# Antibody side chains at the surface of FwdD

The target is subunit D of a putative formylmethanofuran dehydrogenase (FwdD). Its site combines an exposed strand with neighboring loops and helices, and the binder is an antibody Fv.

Target sequence: MPETQFILITGRSTKQGSSAHLGKDAQEYRDEVSTLQMNLKDIEAIGLQDGVQARVTSNYGSIVVKLKKTDIPQGIVFIPYGELSNALIGPDTQATGMPDSKGITVEVGRHD

Starting antibody: VH: EVQLVQSGAEVKKPGASVKVSCKASGYTSTDYVIHWVRQAPGQGLEWIGGIDLELDVTIYRRKFQGRVTMTADTSTSTVYMELSSLRSEDTAVYYCAREEYKALHYWGQGTLVTVSS VL: DVQVTQSPSSLSASVGDRVTITCRSSQSALYENGKNALSWYLHKPGKAPQLLIYEASNRASGVPDRFSGSGSGTDFTLTISSLQPEDFATYYCMQQYAYLMTFGQGTKVEIK

Predicted structure:
């Protein structure tokens, strides 16, 4: 069976820092916080293409976001800190001081 | 004067699917967040999921993942919620509502979905 | 999971009474500059829910000033200063965390 599970890493990006200084409506900020960064080989292995929407599911929640091919190791996916990452990670009371490098397991698949 | 108008009542058999529409009027922007909330007979309000049209993202309550799909047609200012593999406990009034300031300021009139043999 | 508990589950009161309903969450509702993602709704059978209070204390348009909200973080209160016959309804609080909305179980207010 093809592997559809990945480790989600979250963290602050350079654009999130810059956008906070320039206001929160910048298009670059919105684009960055609304995409899942993923290795192109992983995207292709699950039958998808760069730029399409995918369903991302964790033990806590499920979201649909666009994929962005990125130079990131296979088996790893990334989304910056924000409401979307929190929708997958869940409330702080269950994530108790989770470091960025620990990550959570997510499934990435076709959006119906 | 923001208005959300939903499609009419549906009667379905177990195992079928239902697709409820929610048409927005009274504003021209396509950058809003629409949520779906239901109430089964004798029960409280239950959030199903939402679609953020500004970020083009969708968020589902885990309970409904795999059975719910939310989509939008911005050319008609209409959002849809489709719930598949219906069970008798899915009998409920389904509401769409528009978020502002982290709250549901505008509500559709509700759509009764009845699931019975 | 965010858990939201209202108290009481039901109450009976006379017209003119002061009514207080509490809402407690397992997750802080603070999200931006001291704002709370906590709101209150009135629901009558056969009608759509109606927003009363948003951001813990802001009255929605057209809502009478006998309705007020207070609290911050995890503990919130809805107050009806002088109960009117049209206030017979079920009241819900709701908290949003990362798009995810959690309603309290509801408080049924019956007029004696």
């Amino acid at each position: 069976m093809p592997e559809t599970q990945f480790i989600l890493i979250t963290g602050r990006s350079t654009k999130q820092g810059s956008s906070a200084h320039l206001g929160k409506d910048a298009q670059e900020y919105r684009d960055e916080v609304s995409t899942l960064q993923m290795n192109l080989k992983d995207i292709e292995a699950i039958g998808l293409q760069d730029g399409v929407q995918a369903r991302v599911t964790s033990n806590y929640g499920s979201i649909v976001v666009k994929l962005k091919k990125t130079d990131i190791p296979q088996g790893i996916v990334f989304i910056p800190y924000g409401e979307l990452s929190n929708a997958l990670i869940g409330p702080d009371t269950q994530a108790t001081g989770m470091p960025d490098s620990k990550g959570i397991t997510v499934e990435v698949g076709r959006h119906d | 004067e923001v208005q959300l108008v939903q499609s009419g009542a549906e009667v379905k058999k177990p195992g079928a699917s239902v697709k409820v529409s929610c048409k927005a009027s009274g504003y021209t922007s396509t950058d809003y967040v629409i949520h779906w909330v239901r109430q089964a007979p004798g029960q409280g309000l239950e959030w199903i999921g939402g679609i953020d049209l500004e970020l083009d993202v969708t968020i589902y309550r885990r309970k409904f993942q795999g059975r719910v799909t939310m989509t939008a047609d911005t050319s008609t200012s209409t959002v849809y919620m489709e719930l598949s593999s219906l069970r008798s406990e899915d009998t409920a009034v389904y509401y769409c509502a528009r978020e502002e300031y982290k709250a549901l300021h505008y509500w559709g009139q509700g759509t009764l979905v009845t699931v019975s043999s | 999971d965010v858990q939201v508990t209202q108290s009481p589950s039901s109450l009976s009161a006379s017209v003119g009474d002061r009514v207080t309903i509490t809402c407690r969450s397992s997750q802080s509702a603070l999200y931006e500059n001291g704002k709370n993602a906590l709101s209150w709704y009135l629901h009558k059978p056969g009608k759509a829910p109606q927003l009363l209070i948003y951001e813990a204390s802001n009255r929605a348009s057209g809502v009478p000033d006998r309705f007020s909200g207070s609290g911050s973080g995890t503990d919130f209160t809805l107050t009806i200063s002088s109960l009117q016959p049209e206030d017979f309804a079920t009241y819900y609080c709701m908290q949003q965390y990362a798009y995810l909305m959690t309603f309290g179980q509801g408080t049924k207010v019956e007029i004696k």

Every structure and binding effect described here is a computed prediction, not a measurement. Antibody residues are marked heavy or light and numbered sequentially along each chain. Each mutant is built on and compared with the baseline, the best design up to that point.

## CDR-L3 and CDR-H2 against helix and strand

Light Tyr99, in CDR-L3, rests against target Glu83. Does the light Tyr99Trp mutant hold the target more tightly?

Result: Seemingly not; its predicted grip loosens greatly. No reliable bound arrangement emerges, perhaps because the larger indole fits poorly beside the target helix.

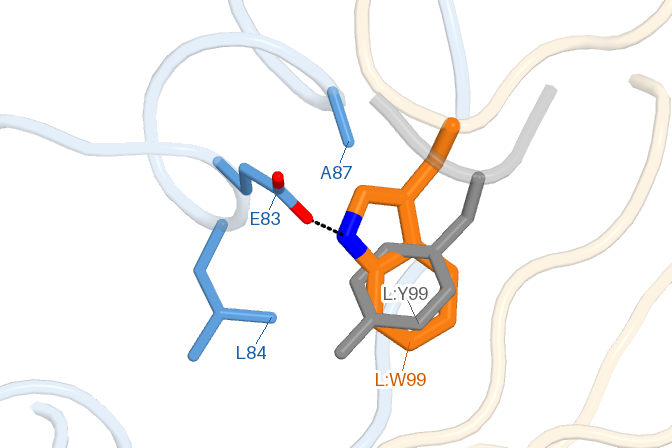
Light Tyr99Trp near target Glu83, Leu84 and Ala87, with the old side chain gray, the new one orange and target residues blue. Each close-up shows one of several predicted models, with close polar atoms joined by dashes; only those that persist from model to model count as bonds in the text.

Heavy Ile59, in CDR-H2, makes hydrophobic contact with target Ile63. Is heavy Ile59Met an improvement over the baseline?

Result: No, it is a predicted step backward. Its placement is uncertain, but flexible methionine may fit the strand less snugly than isoleucine.

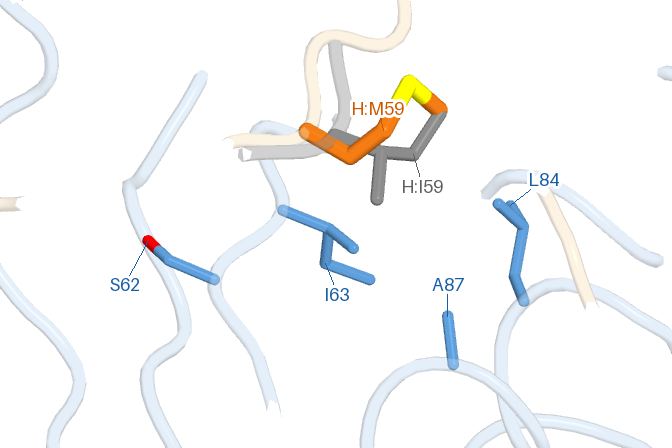
Heavy Ile59Met near target Ile63 and Leu84.

Heavy Ile59Leu offers the same target Ile63 an isomer of its partner. True or false: this swap changes binding very little.

Result: False; modelled binding deteriorates, and the new contacts are unclear. Leucine and methionine both lack isoleucine's beta branch, suggesting that shape matters beyond hydrophobicity.

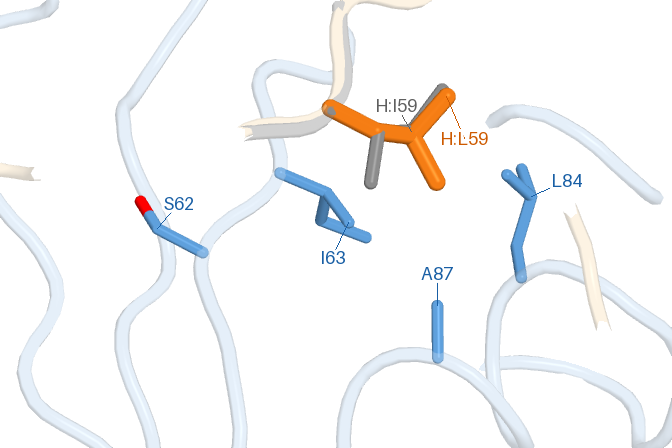
Heavy Ile59Leu near target Ile63 and Leu84.

Heavy Glu54, in CDR-H2, forms a salt bridge with target Arg30, while light Leu100, in CDR-L3, touches target Tyr60 and Ala87. Does combining heavy Glu54Pro with light Leu100His tighten the hold?

Result: Seemingly yes; predicted binding improves, and both swaps enter the baseline. Heavy Pro54 has no lasting target contact. Light His100 keeps leucine's partners, adds target Gly90 and Pro91, and hydrogen bonds to the target's Ala87 backbone. That bond may help, though this pair alone cannot assign credit.

The antibody also shifts. Heavy Asp56 trades its hydrogen bond with target Gln53 for a salt bridge to target Arg55 and contact with Val64, while heavy Val57 moves from target Val65 and Leu84 to Ile63.

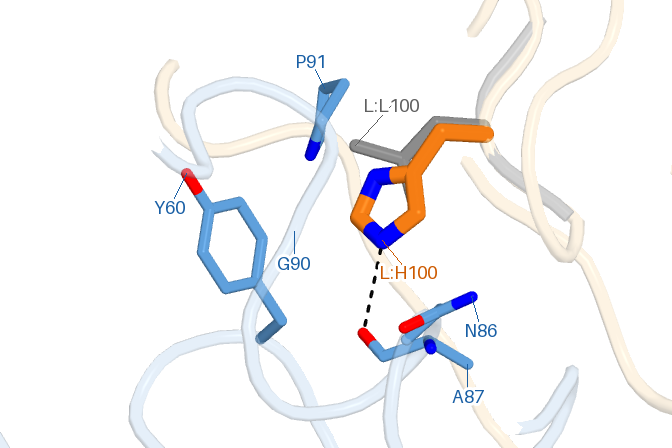
Light Leu100His near target Tyr60, Ala87, Gly90 and Pro91.

## The rings of CDR-L3

Light Tyr97 lies against target Asn86, Gly90 and Pro91. Does light Tyr97Phe improve on the baseline?

Result: No, it is predicted to be on par, so tyrosine stays. Phenylalanine touches the same residues, suggesting that the ring matters more than its hydroxyl.

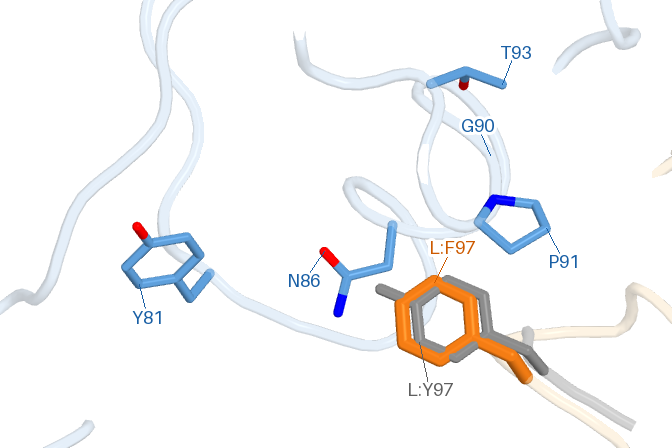
Light Tyr97Phe near target Asn86, Gly90 and Pro91.

Heavy Thr58, in CDR-H2, pairs backbone to backbone with target Ser62, and light Tyr97 covers the target's Pro91 patch. True or false: heavy Thr58Ala with light Tyr97Arg leaves binding much the same.

Result: False; computed binding deteriorates sharply, leaving no dependable structure. Alanine may favor strand pairing less, and charged arginine may replace a ring poorly; either could be responsible.

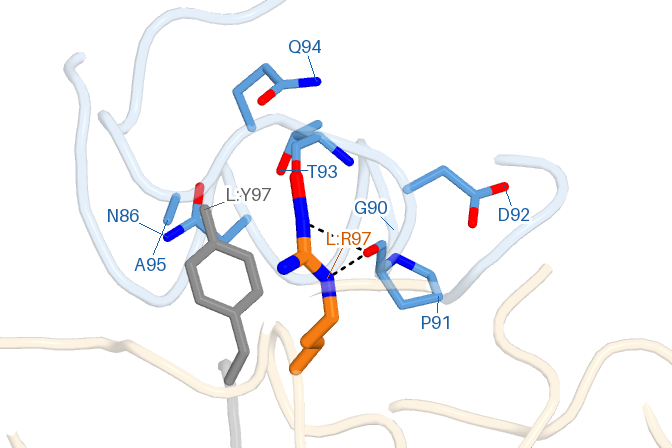
Light Tyr97Arg near target Asn86, Gly90 and Pro91.

Light Tyr99 now touches target Glu83 and Ala87, while light Tyr97 keeps its patch. Does the mutant with light Tyr97Phe and Tyr99Phe hold on more tightly?

Result: Seemingly not; its expected grip is far looser, and its position is unresolved. Since light Tyr97Phe alone changes little, suspicion falls on losing the light Tyr99 hydroxyl, although no hydrogen bond is identified for it.

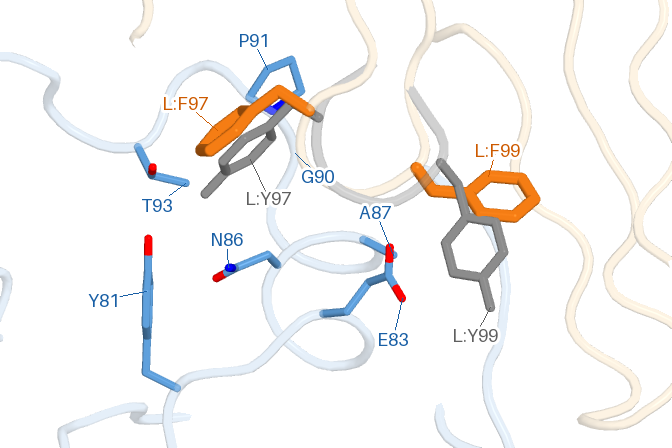
Light Tyr97Phe and Tyr99Phe near target Glu83, Ala87 and Pro91.

Light His100 touches target Tyr60, Ala87, Gly90 and Pro91 and bonds to the Ala87 backbone. Is light His100Leu an improvement?

Result: No, it is a large predicted step backward, without a trustworthy bound structure. Heavy Pro54 remains, so this isolates histidine's value in that background, probably as a ring that both packs and hydrogen bonds.

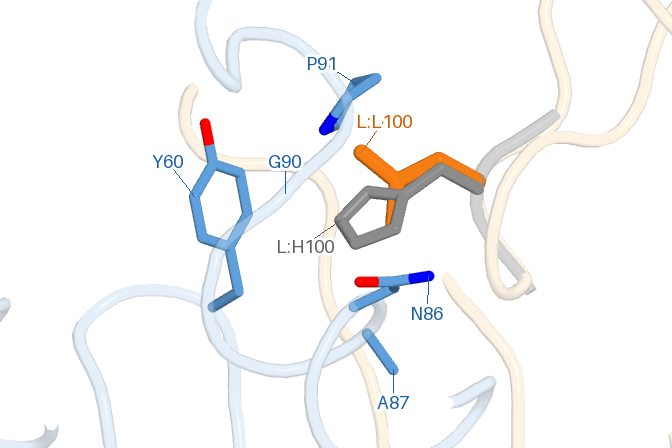
Light His100Leu near target Tyr60, Ala87 and Pro91.

## The contact loops and their surroundings

Neither heavy Asp52 in CDR-H2 nor heavy Tyr101 in CDR-H3 touches the target consistently. True or false: heavy Asp52Asn with heavy Tyr101Lys changes binding very little.

Result: False; predicted binding deteriorates severely, and the mutant cannot be placed reliably. Contacts do not explain this. Both swaps make the antibody more positive, and either might disturb its loops.

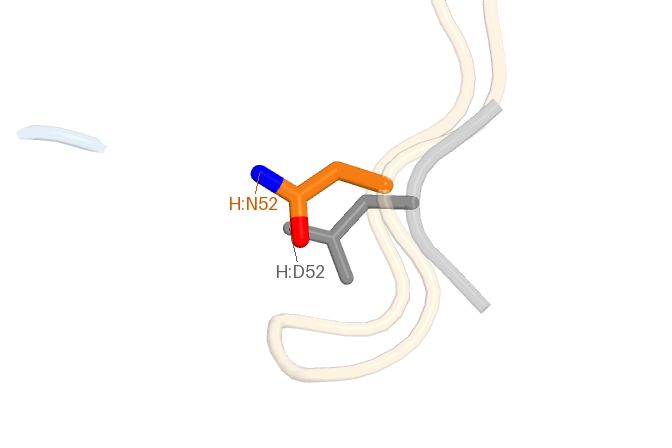
Heavy Asp52Asn, with no target residue close enough to show.

Heavy Thr58 pairs with the target's Ser62 backbone, while light Tyr31, in CDR-L1, has no stable target partner. Do heavy Thr58Ile and light Tyr31Glu together strengthen the grip?

Result: Seemingly yes; modelled binding improves, and both swaps join the baseline. Heavy Ile58 keeps the backbone bond and, being beta-branched, may suit the strand. However, light Glu31 sits near the like-charged target Glu83, and light Tyr97 loses contact with target Gly90, so the contacts leave the gain unexplained.

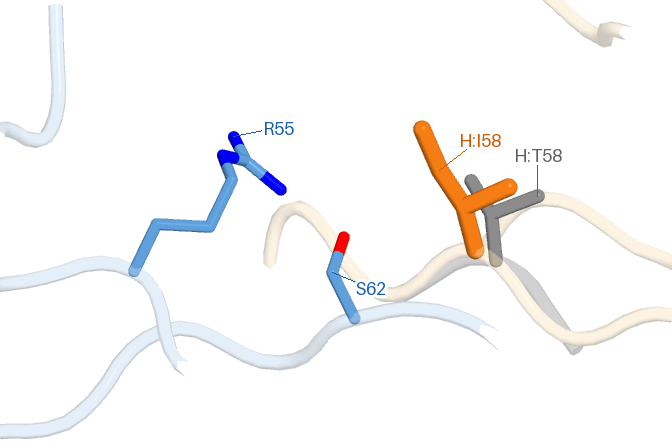
Heavy Thr58Ile near target Arg55 and Ser62.

Heavy Val57 meets target Ile63, and heavy Lys102, in CDR-H3, forms a salt bridge with target Glu83. Is heavy Val57Arg with heavy Lys102Leu an improvement?

Result: No, it is a major computed setback, with no clear binding arrangement. Leucine cannot form the salt bridge, and arginine may crowd a hydrophobic surface; their effects are not separated.

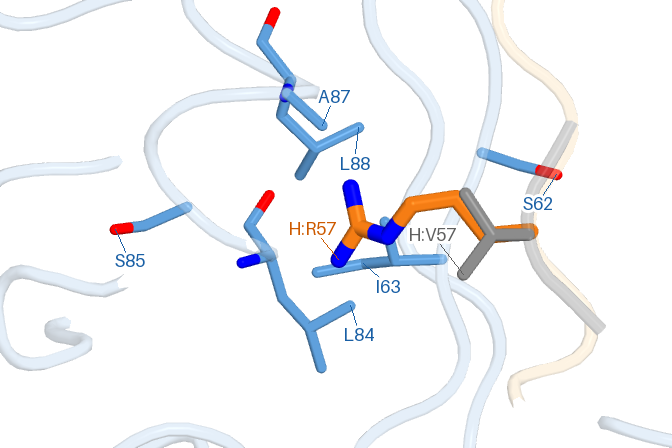
Heavy Val57Arg near target Ile63 and Leu84.

In CDR-L3, light Gln96 grazes target Glu83, while light Tyr97 touches target Asn86 and Pro91, hydrogen bonding to the former. True or false: light Gln96Pro with light Tyr97Arg makes little difference.

Result: False; expected binding falls steeply, and the new contacts are uncertain. Proline may distort the loop, and arginine again removes the aromatic ring, but neither is tested alone.

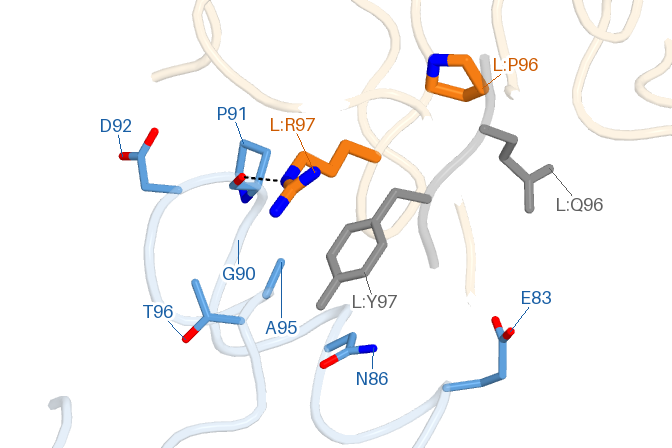
Light Gln96Pro and Tyr97Arg near target Glu83, Asn86 and Pro91.

Heavy Ser29, in CDR-H1, makes no persistent target contact. Does the heavy Ser29Phe mutant hold on more tightly?

Result: Seemingly yes; predicted binding improves, making this the baseline. Phenylalanine also lacks a steady target partner, but the antibody shifts. Heavy Leu55 gains target Arg30 and Ser34, and heavy Asp56 regains its backbone hydrogen bond to target Gln53 while losing target Val64 and a hydrogen bond to His111. Heavy Val57 leaves target Ile63. The benefit is presumably indirect, perhaps through packing within the antibody.

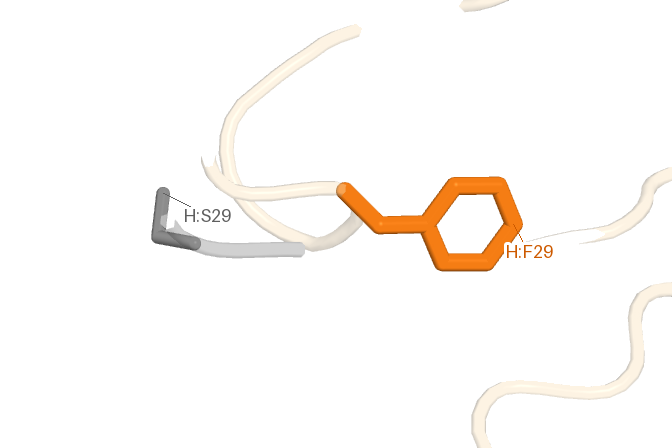
Heavy Ser29Phe, with no target residue close enough to show.

## The patches at target Pro91 and Leu84

Light Tyr97 again covers target Asn86, Gly90 and Pro91. Is light Tyr97Gly an improvement over the baseline?

Result: No, it is a large modelled step backward, with no settled placement. Removing the side chain probably sacrifices packing and loosens the loop.

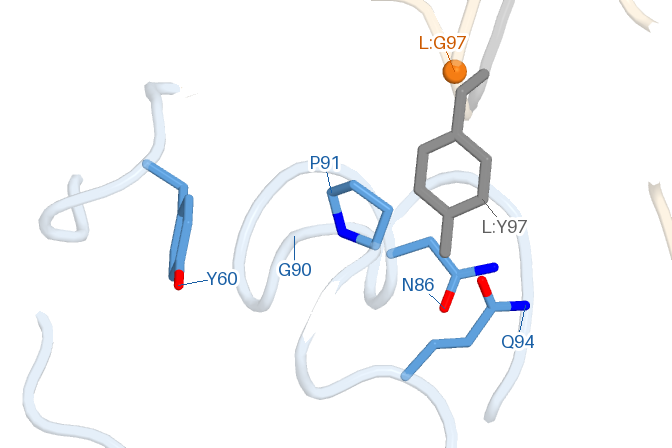
Light Tyr97Gly near target Asn86, Gly90 and Pro91.

Heavy Val57 now sits against target Val65 and Leu84, and light Tyr97 retains its patch. True or false: heavy Val57Ser with light Tyr97Asp changes binding very little.

Result: False; predicted binding deteriorates. Heavy Ser57 keeps only target Leu84, and light Asp97 merely brushes target Pro91, although heavy Ile59 gains target Leu84. Reduced nonpolar packing at either swapped position could explain the decline.

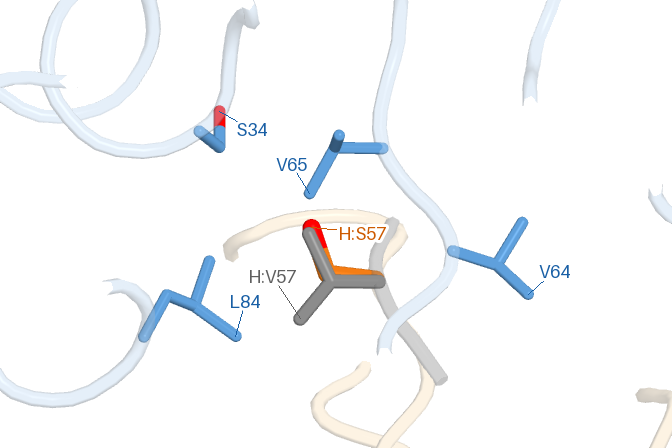
Heavy Val57Ser near target Val65 and Leu84.

## The whole interface

The best design carries heavy Ser29Phe, Glu54Pro and Thr58Ile with light Tyr31Glu and Leu100His. It is predicted to bind far better than the start, with moderate confidence in the modelled interface.

Final antibody: VH: EVQLVQSGAEVKKPGASVKVSCKASGYTFTDYVIHWVRQAPGQGLEWIGGIDLPLDVIIYRRKFQGRVTMTADTSTSTVYMELSSLRSEDTAVYYCAREEYKALHYWGQGTLVTVSS VL: DVQVTQSPSSLSASVGDRVTITCRSSQSALEENGKNALSWYLHKPGKAPQLLIYEASNRASGVPDRFSGSGSGTDFTLTISSLQPEDFATYYCMQQYAYHMTFGQGTKVEIK

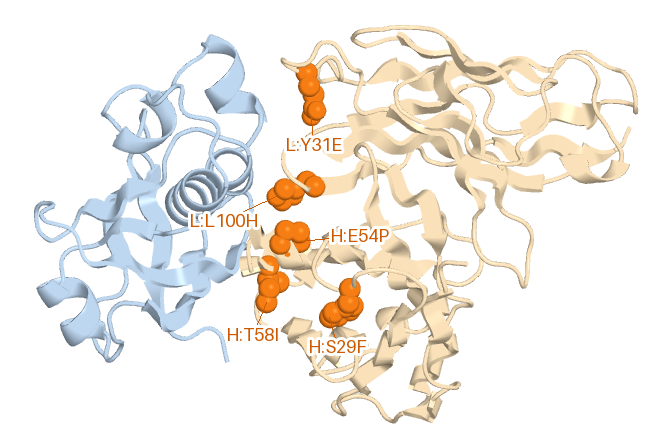
The final complex, with the target pale blue, the antibody pale orange and side chains that differ from the start as orange spheres.

Along the target's strand, the predictions favor backbone pairing from heavy Ile58 and Tyr60 to target Val64 and Ser62, supported by beta-branched hydrophobic side chains at heavy 57 and 59. Across target Glu83 to Pro91, they favor an aromatic ring at light 97, tyrosine at light 99 and a hydrogen-bonding histidine at light 100, with heavy Lys102 supplying a positive partner for target Glu83. Away from the contact surface, they prefer phenylalanine to serine at heavy 29.

They disfavor methionine or leucine at heavy 59, glycine at light 97, tryptophan and probably phenylalanine at light 99, and a return to leucine at light 100. Paired swaps also suggest caution about charge at light 97, polar residues at heavy 57, and replacing heavy Asp52, Tyr101 or Lys102.